# Designing a minibinder against 8-oxo-dGTP diphosphatase

How do you grip a surface where oily side chains lie among charged ones, spread over helices and loops? A binder must cover the former without stranding the latter away from water. That is the problem posed by this site on 8-oxo-dGTP diphosphatase from a Magnetococcales bacterium. Every structure and binding effect here is predicted by computer rather than measured at the bench.

The target: MNRPVVVVAAAWIEDDAGRTLLSQRRPGDSFGMHWEFPGGKLLADETPEAALIRELQEELGITVEDPQPWSFVSHGYETFHLLMLVFHCTRFTGLPEAREVHRFGWFDLEEMTRLEFPPADLPLLSRMIKEKKGSRLGGNDGGWSPGF

The starting binder, 94 residues long: SFFELLLGDDLSEEDFEEIIEKLRKMYAEAAEDAEDDDDILVILLIVANIIRLMKKKLEKKEDKEVAKKFKKELDKLMKKVRKLVDKEIEEVDQ

Here is the predicted structure of the unmutated complex.
């Protein structure tokens, strides 16, 4: 099967309190009103970082600084293969505005598990949770996860 | 297919029963596989998403007794799902 690869850049934007910035898809879109990690498709000749910076400015009016590669999601559709490259971003300038999204919000981890995400985004939430648990393990060798 | 059922706008009573039974099986598999945290949490969140979708479809259903029946079943399953998800979250806050 010779499906083209479509590359998307997305961001895990985190504030000092450990909250995540998410955007809500517009009504009428696929997975309309679902929450998601903000981002978009790469344009021709665009690096993933450049695409991310451009999309976040367009959608939310912010400029992320020094995005750090974090994770990816691979998903096969009938006519193309999605590759979503996800960056962790803890520095940005500007105040978020709902420019090309229905709305946005800052959520802690518990709140995020109650939001409706597209299925492709759920592995990112799962990894985020695992890393936060592993961060506690790294500081105290295995004291918190007995019996798993 | 299961995904085609989820996308349908006019689901029959039998369609809802099939979807709910599939969700119960997914929950049961996740509940038994405590050793794989990534797979468990993804599965539970998928089940939660589908429950929310089904409840939205039931809000549009004209047969109120059918809607009440399936809403009760979905709420019961969501309660079980939330207990496991909340357990995973509690370990992050510690």
């Amino acid at each position: 099967m010779n499906r083209p690869v479509v590359v998307v850049a997305a961001a895990w934007i985190e504030d000092d309190a450990g909250r995540t910035l998410l955007s809500q898809r517009r009504p009428g879109d696929s997975f309309g009103m679902h929450w998601e990690f903000p981002g978009g498709k790469l344009l021709a000749d665009e690096t993933p970082e450049a695409a991310l910076i451009r999309e976040l400015q367009e959608e939310l009016g912010i400029t992320v600084e020094d995005p750090q590669p974090w994770s990816f999601v691979s998903h096969g559709y009938e006519t193309f293969h999605l590759l979503m490259l996800v960056f962790h971003c803890t520095r940005f300038t500007g105040l978020p505005e709902a420019r090309e999204v229905h709305r946005f919000g800052w959520f802690d981890l518990e709140e995020m598990t109650r939001l409706e995400f597209p299925p492709a985004d759920l592995p990112l939430l799962s990894r985020m949770i695992k890393e936060k648990k592993g961060s506690r393990l790294g500081g105290n060798d295995g004291g918190w996860s007995p019996g798993f | 297919s299961f995904f085609e059922l989820l996308l349908g706008d006019d689901l029959s009573e039998e369609d809802f029963e099939e979807i709910i039974e599939k969700l119960r099986k997914m929950y049961a598999e996740a509940a038994e596989d405590a050793e794989d945290d990534d797979d468990i949490l993804v599965i539970l969140l998928i089940v939660a998403n589908i429950i929310r979708l089904m409840k939205k479809k039931l809000e549009k259903k004209e047969d109120k007794e059918v809607a009440k029946k399936f809403k009760k079943e979905l709420d019961k399953l969501m309660k079980k799902v939330r207990k496991l998800v909340d357990k995973e979250i509690e370990e992050v806050d510690q």

This binder is our first working design, and it cannot be placed reliably on the target. Mutations always refer to the binder, and each candidate is built from, and compared with, the current working design.

## 1. The C-terminal end

We begin with p.Ile89Val/p.Val92Met/p.Gln94Glu, for which predicted affinity is lower. Two hydrophobic side chains on helix 4 change size, and the tail gains an acid. With neither binder reliably placed, contacts cannot tell us why.

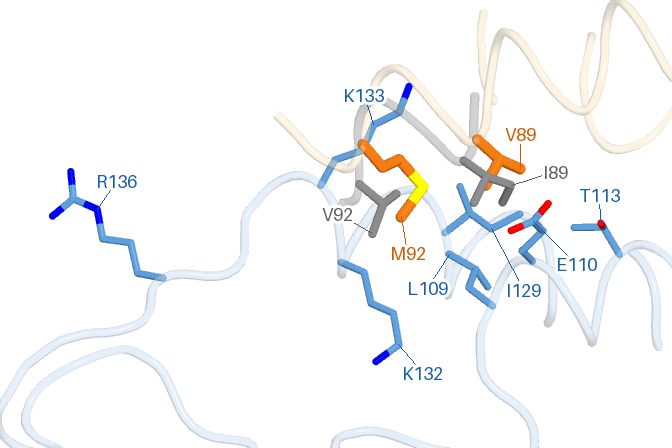
p.Val92Met and p.Ile89Val with target Leu109, Thr113 and Ile129, showing old side chains in gray, new ones in orange and target residues in blue. Throughout, dashed lines are the polar contacts of just the one model drawn; the text follows the consensus of the predictions, so the two can differ.

## 2. Helices 3 and 4 and the tail

The candidate p.Leu41Val/p.Asn49Gly/p.Arg82Glu/p.Gln94Ile is a poorer predicted binder. Glycine tends to destabilize helices, and position 82 reverses charge, but the placement stays uncertain and no single cause emerges.

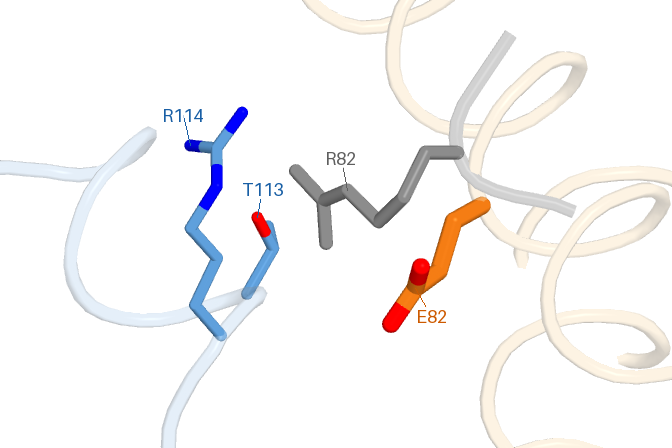
p.Arg82Glu with target Thr113 and Arg114.

## 3. Three acids

Next, p.Glu35Val/p.Asp38Val/p.Glu91Arg is expected to hurt. It removes negative charges from helix 2, the following loop and helix 4, with no dependable contacts to interpret.

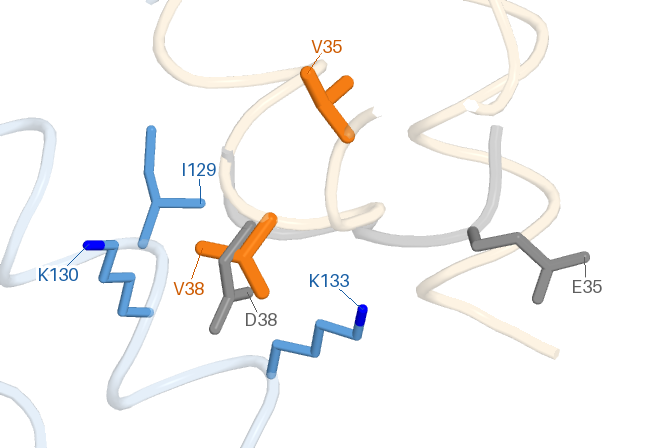
p.Asp38Val and p.Glu35Val with target Ile129, Lys130 and Lys133, the old binder overlaid on the new pose.

## 4. An extra carbon at three positions

With p.Ser12Thr/p.Val42Leu/p.Val66Ile, predicted affinity is essentially unchanged. These conservative swaps in a loop, helix 3 and helix 4 leave the docking unresolved, so we keep the starting binder.

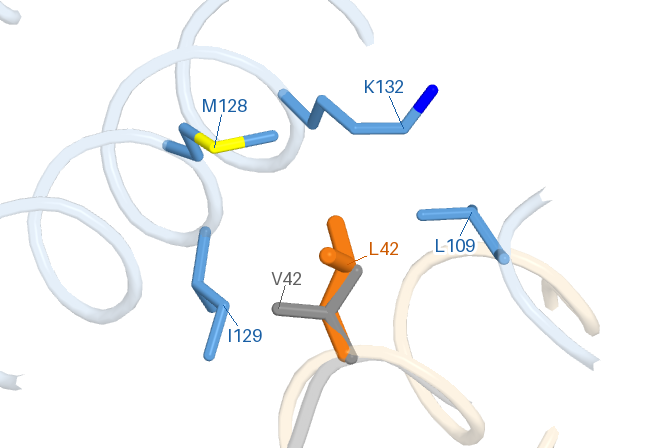
p.Val42Leu with target Leu109, Met128 and Ile129, the old binder overlaid on the new pose.

## 5. Two aromatic rings

The combination p.Asp37Phe/p.Leu45Trp/p.Arg52Lys is predicted to bind more weakly. It adds bulky rings to helix 3 and the preceding loop, but still offers no trustworthy interface to explain the loss.

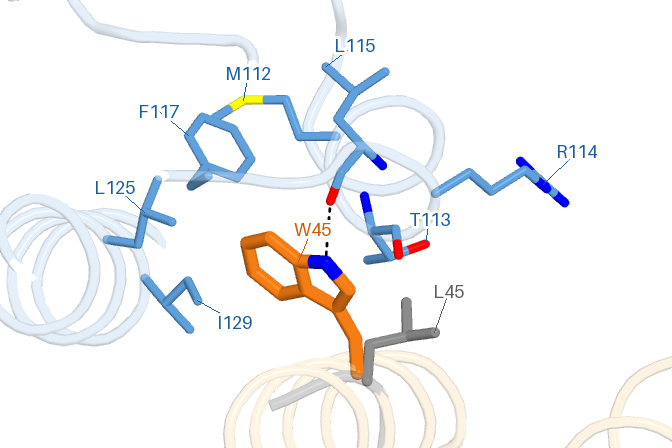
p.Leu45Trp with target Thr113, Leu115, Leu125 and Ile129, the old binder overlaid on the new pose.

## 6. Redistributing charge

For p.Asp37Asn/p.Glu91Lys/p.Gln94Asp, predicted affinity falls. One loop loses an acid, helix 4 trades an acid for a base, and the tail turns more negative. Again, the binding geometry is too uncertain to supply a reason.

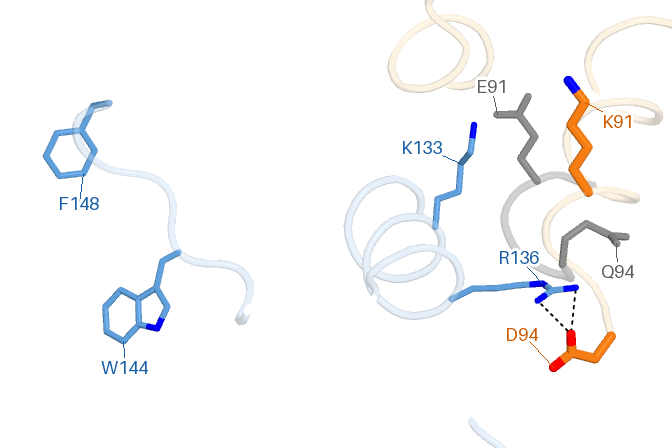
p.Glu91Lys and p.Gln94Asp with target Lys133, Arg136 and Trp144.

## 7. Position 56

The single mutation p.Lys56Arg is expected to help. The binder now takes a credible position, with Arg56 on helix 3 forming a salt bridge to Glu116 in a target loop. Both side chains are positive, so the gain probably reflects arginine's reach and its flat guanidinium group, which can engage both oxygens of a carboxylate. This becomes the working design.

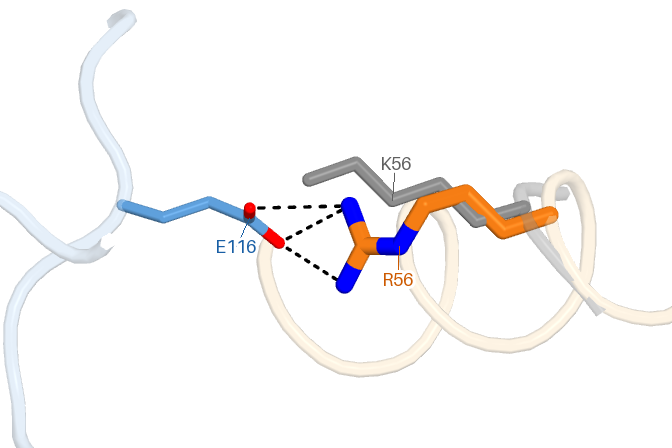
p.Lys56Arg with target Glu116.

## 8. Positions 42, 53 and 89

Now p.Val42Leu/p.Leu53Thr/p.Ile89Leu is predicted to bind far more tightly. On helix 3, Val42 touched only target Leu122, whereas the longer Leu42 also reaches Pro123 and Ser126. Leu53 merely grazed target Glu116; Thr53 hydrogen-bonds to it, a polar partner for a charged group. On helix 4, Leu89 keeps isoleucine's contacts with target Glu110, Thr113 and Ile129.

Neighbors adjust too: binder Leu45 shifts from target Leu122 to Ser126, binder Asn49 settles against Leu122, and binder Arg52 gains a hydrogen bond to the backbone of target Leu115. All three mutations carry forward and share the credit. Remember that p.Val42Leu also appeared in candidate 4, in different company, without a net gain.

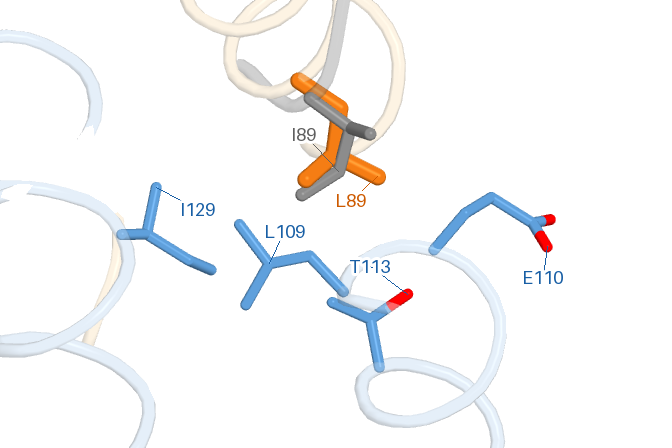
p.Ile89Leu with target Leu109, Glu110, Thr113 and Ile129.

## 9. Positions 7, 38, 42 and 56

Predicted affinity is much lower for p.Leu7Ala/p.Asp38Leu/p.Leu42Tyr/p.Arg56Phe, and the docking becomes unreliable. Leu7 had no lasting target contact, but Asp38 and Arg56 formed salt bridges with target Lys130 and Glu116, which their hydrophobic replacements cannot make. Tyrosine may also crowd the space Leu42 filled.

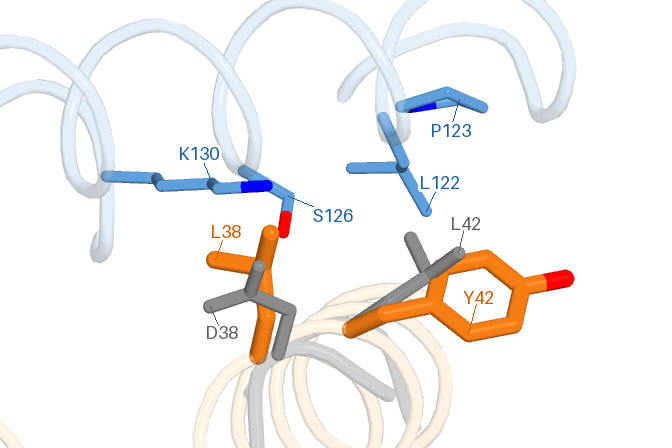
p.Leu42Tyr and p.Asp38Leu with target Leu122, Pro123, Ser126 and Lys130, the variant overlaid on the earlier pose.

## 10. Helices 1 and 3

The candidate p.Leu7Met/p.Ile40Ala/p.Ile46Tyr/p.Arg52Leu is a better predicted binder. Ile46 touched only target Leu122. Tyr46 lies against Pro119, Leu122, Pro146 and Phe148, and hydrogen-bonds to Ser145 and the Pro119 backbone. A ring with a polar tip seems well suited to this mixed patch.

On helix 1, Met7 reaches target Phe31, where leucine had no steady partner, and binder Phe2 picks up target Phe148. Position 40 makes no lasting contact either way.

There are apparent costs. Leu52 still rests on target Leu115 and Glu116, but gives up arginine's hydrogen bonds to the backbone of residues 113–115. Binder Asp38 loses its salt bridge to target Lys130, and binder Glu4 approaches the like-charged target Glu78. We keep all four mutations, without knowing their separate effects.

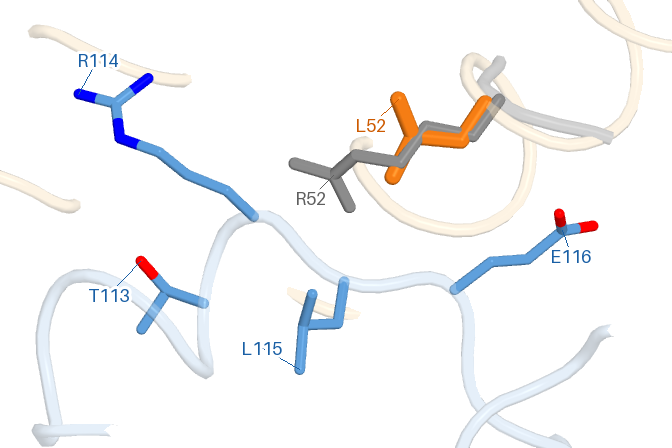
p.Arg52Leu with target Thr113, Arg114, Leu115 and Glu116.

## 11. Position 92

With p.Val92Ile, we see no appreciable change in predicted affinity. This helix 4 residue exchanges target Leu109 for Ile129 while keeping Lys132 and Lys133, plausibly an even hydrophobic trade. Valine stays.

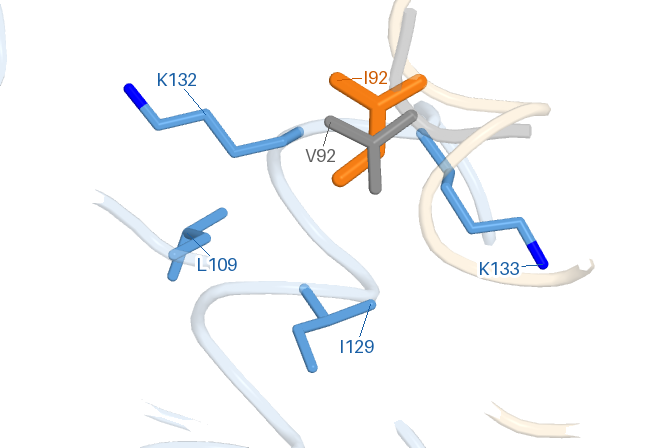
p.Val92Ile with target Leu109, Ile129, Lys132 and Lys133.

## 12. Position 85

The mutation p.Val85Tyr is expected to hurt badly. Like valine, tyrosine on helix 4 touches only target Thr113. Meanwhile, binder Leu42 loses target Pro123, and binder Tyr46 loses its hydrogen bond to the target's Pro119 backbone. The larger ring probably nudges the binder out of position.

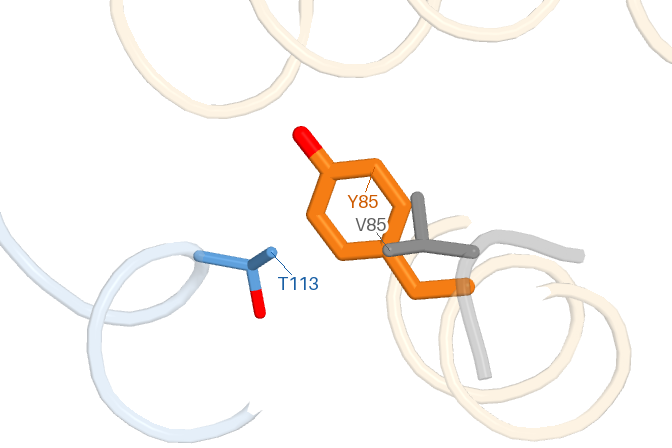
p.Val85Tyr with target Thr113.

## 13. Position 45 and helix 4

The set p.Leu45Lys/p.Arg82Lys/p.Asp86Pro/p.Glu91Arg is predicted to bind far more weakly, with no dependable placement. Lys45 puts a charge where leucine lay against target Thr113, Leu125 and Ser126. Arg82 had hydrogen-bonded to Thr113, and Glu91 had paired with target Lys133, which arginine would repel. Replacing Asp86 removes an acid near target Glu110, but proline may kink the helix. Any of these could contribute.

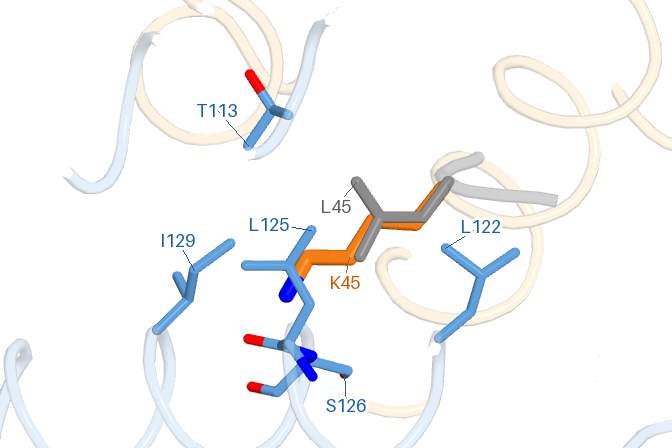
p.Leu45Lys with target Thr113, Leu125 and Ser126, the variant overlaid on the earlier pose.

## 14. Positions 4, 7, 22 and 38

For p.Glu4Ala/p.Met7Pro/p.Lys22Glu/p.Asp38Tyr, predicted affinity drops sharply and the docking turns uncertain. Proline replaces the methionine touching target Phe31 and may distort helix 1. Tyrosine adds bulk where Asp38 made a backbone hydrogen bond with target Lys130. Lys22 had no steady partner, and any relief from removing Glu4 near target Glu78 appears outweighed.

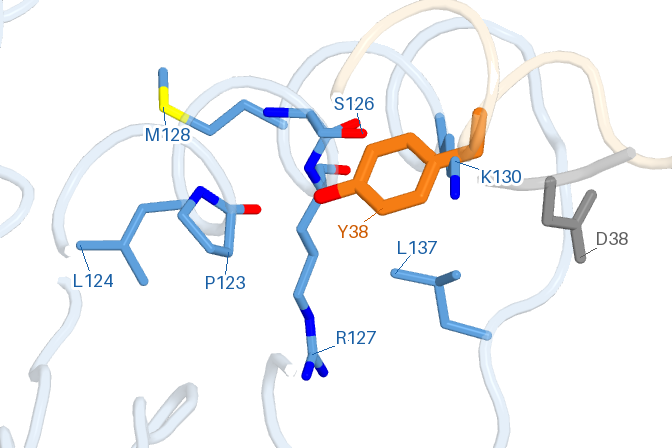
p.Asp38Tyr with target Pro123, Ser126, Arg127 and Lys130, the variant overlaid on the earlier pose.

## 15. Positions 3, 49 and 92

The candidate p.Phe3His/p.Asn49Ser/p.Val92Ile is a much poorer predicted binder. On helix 1, His3 keeps target Phe31 and Tyr77 but loses Pro119. The shorter Ser49 retains a hydrogen bond to the backbone of target Phe117, yet no longer touches Glu116 or Leu122. Ile92 repeats the trade that was neutral alone, so suspicion falls on positions 3 and 49.

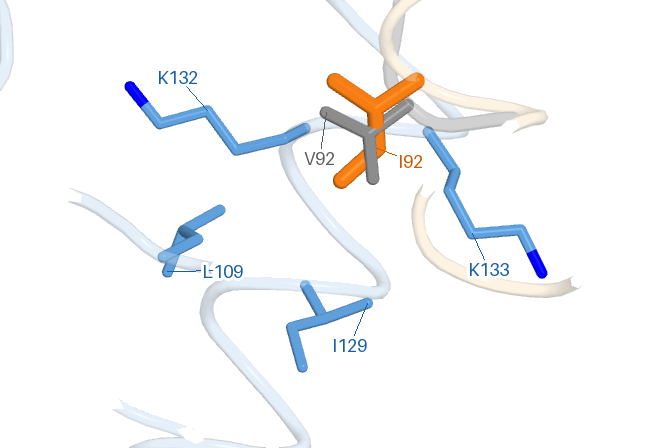
p.Val92Ile with target Leu109, Ile129, Lys132 and Lys133.

## What this target wants

The best design is candidate 10, which also carries the mutations from candidates 7 and 8. It has a confidently modelled interface and far higher predicted affinity than the start.

Its sequence: SFFELLMGDDLSEEDFEEIIEKLRKMYAEAAEDAEDDDDALLILLYVANIILTMKRKLEKKEDKEVAKKFKKELDKLMKKVRKLVDKELEEVDQ

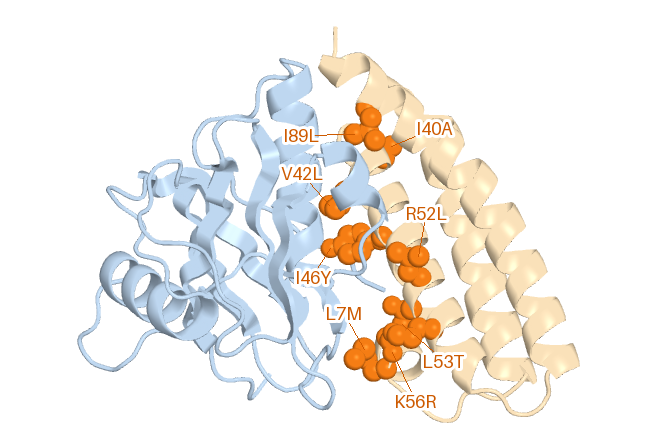
The final complex, with the target pale blue, the binder pale orange and side chains that differ from the start as orange spheres.

The predictions favor an interface centered on binder helix 3. Aliphatic Leu42 and Leu45 cover the target helix spanning Leu122 to Ser126, while Tyr46 offers both a ring and a hydroxyl near Pro119. Asn49, Thr53 and Arg56 supply hydrogen bonds and positive charge to the target's Glu116–Phe117 loop.

On one flank, the binder's hydrophobic Phe2, Phe3 and Met7 meet target Phe148, Tyr77 and Phe31. On the other, compact Val85, Leu89 and Val92 line helix 4, with Arg82 bonding to target Thr113 and the acidic Glu88 and Glu91 pairing with Lys133.

The predictions argue against tyrosine at binder position 85. More tentatively, because these changes came in groups, they discourage prolines within helices, charge at 45, smaller side chains at 3 and 49, and removal of the salt bridges to target Glu116 and Lys133.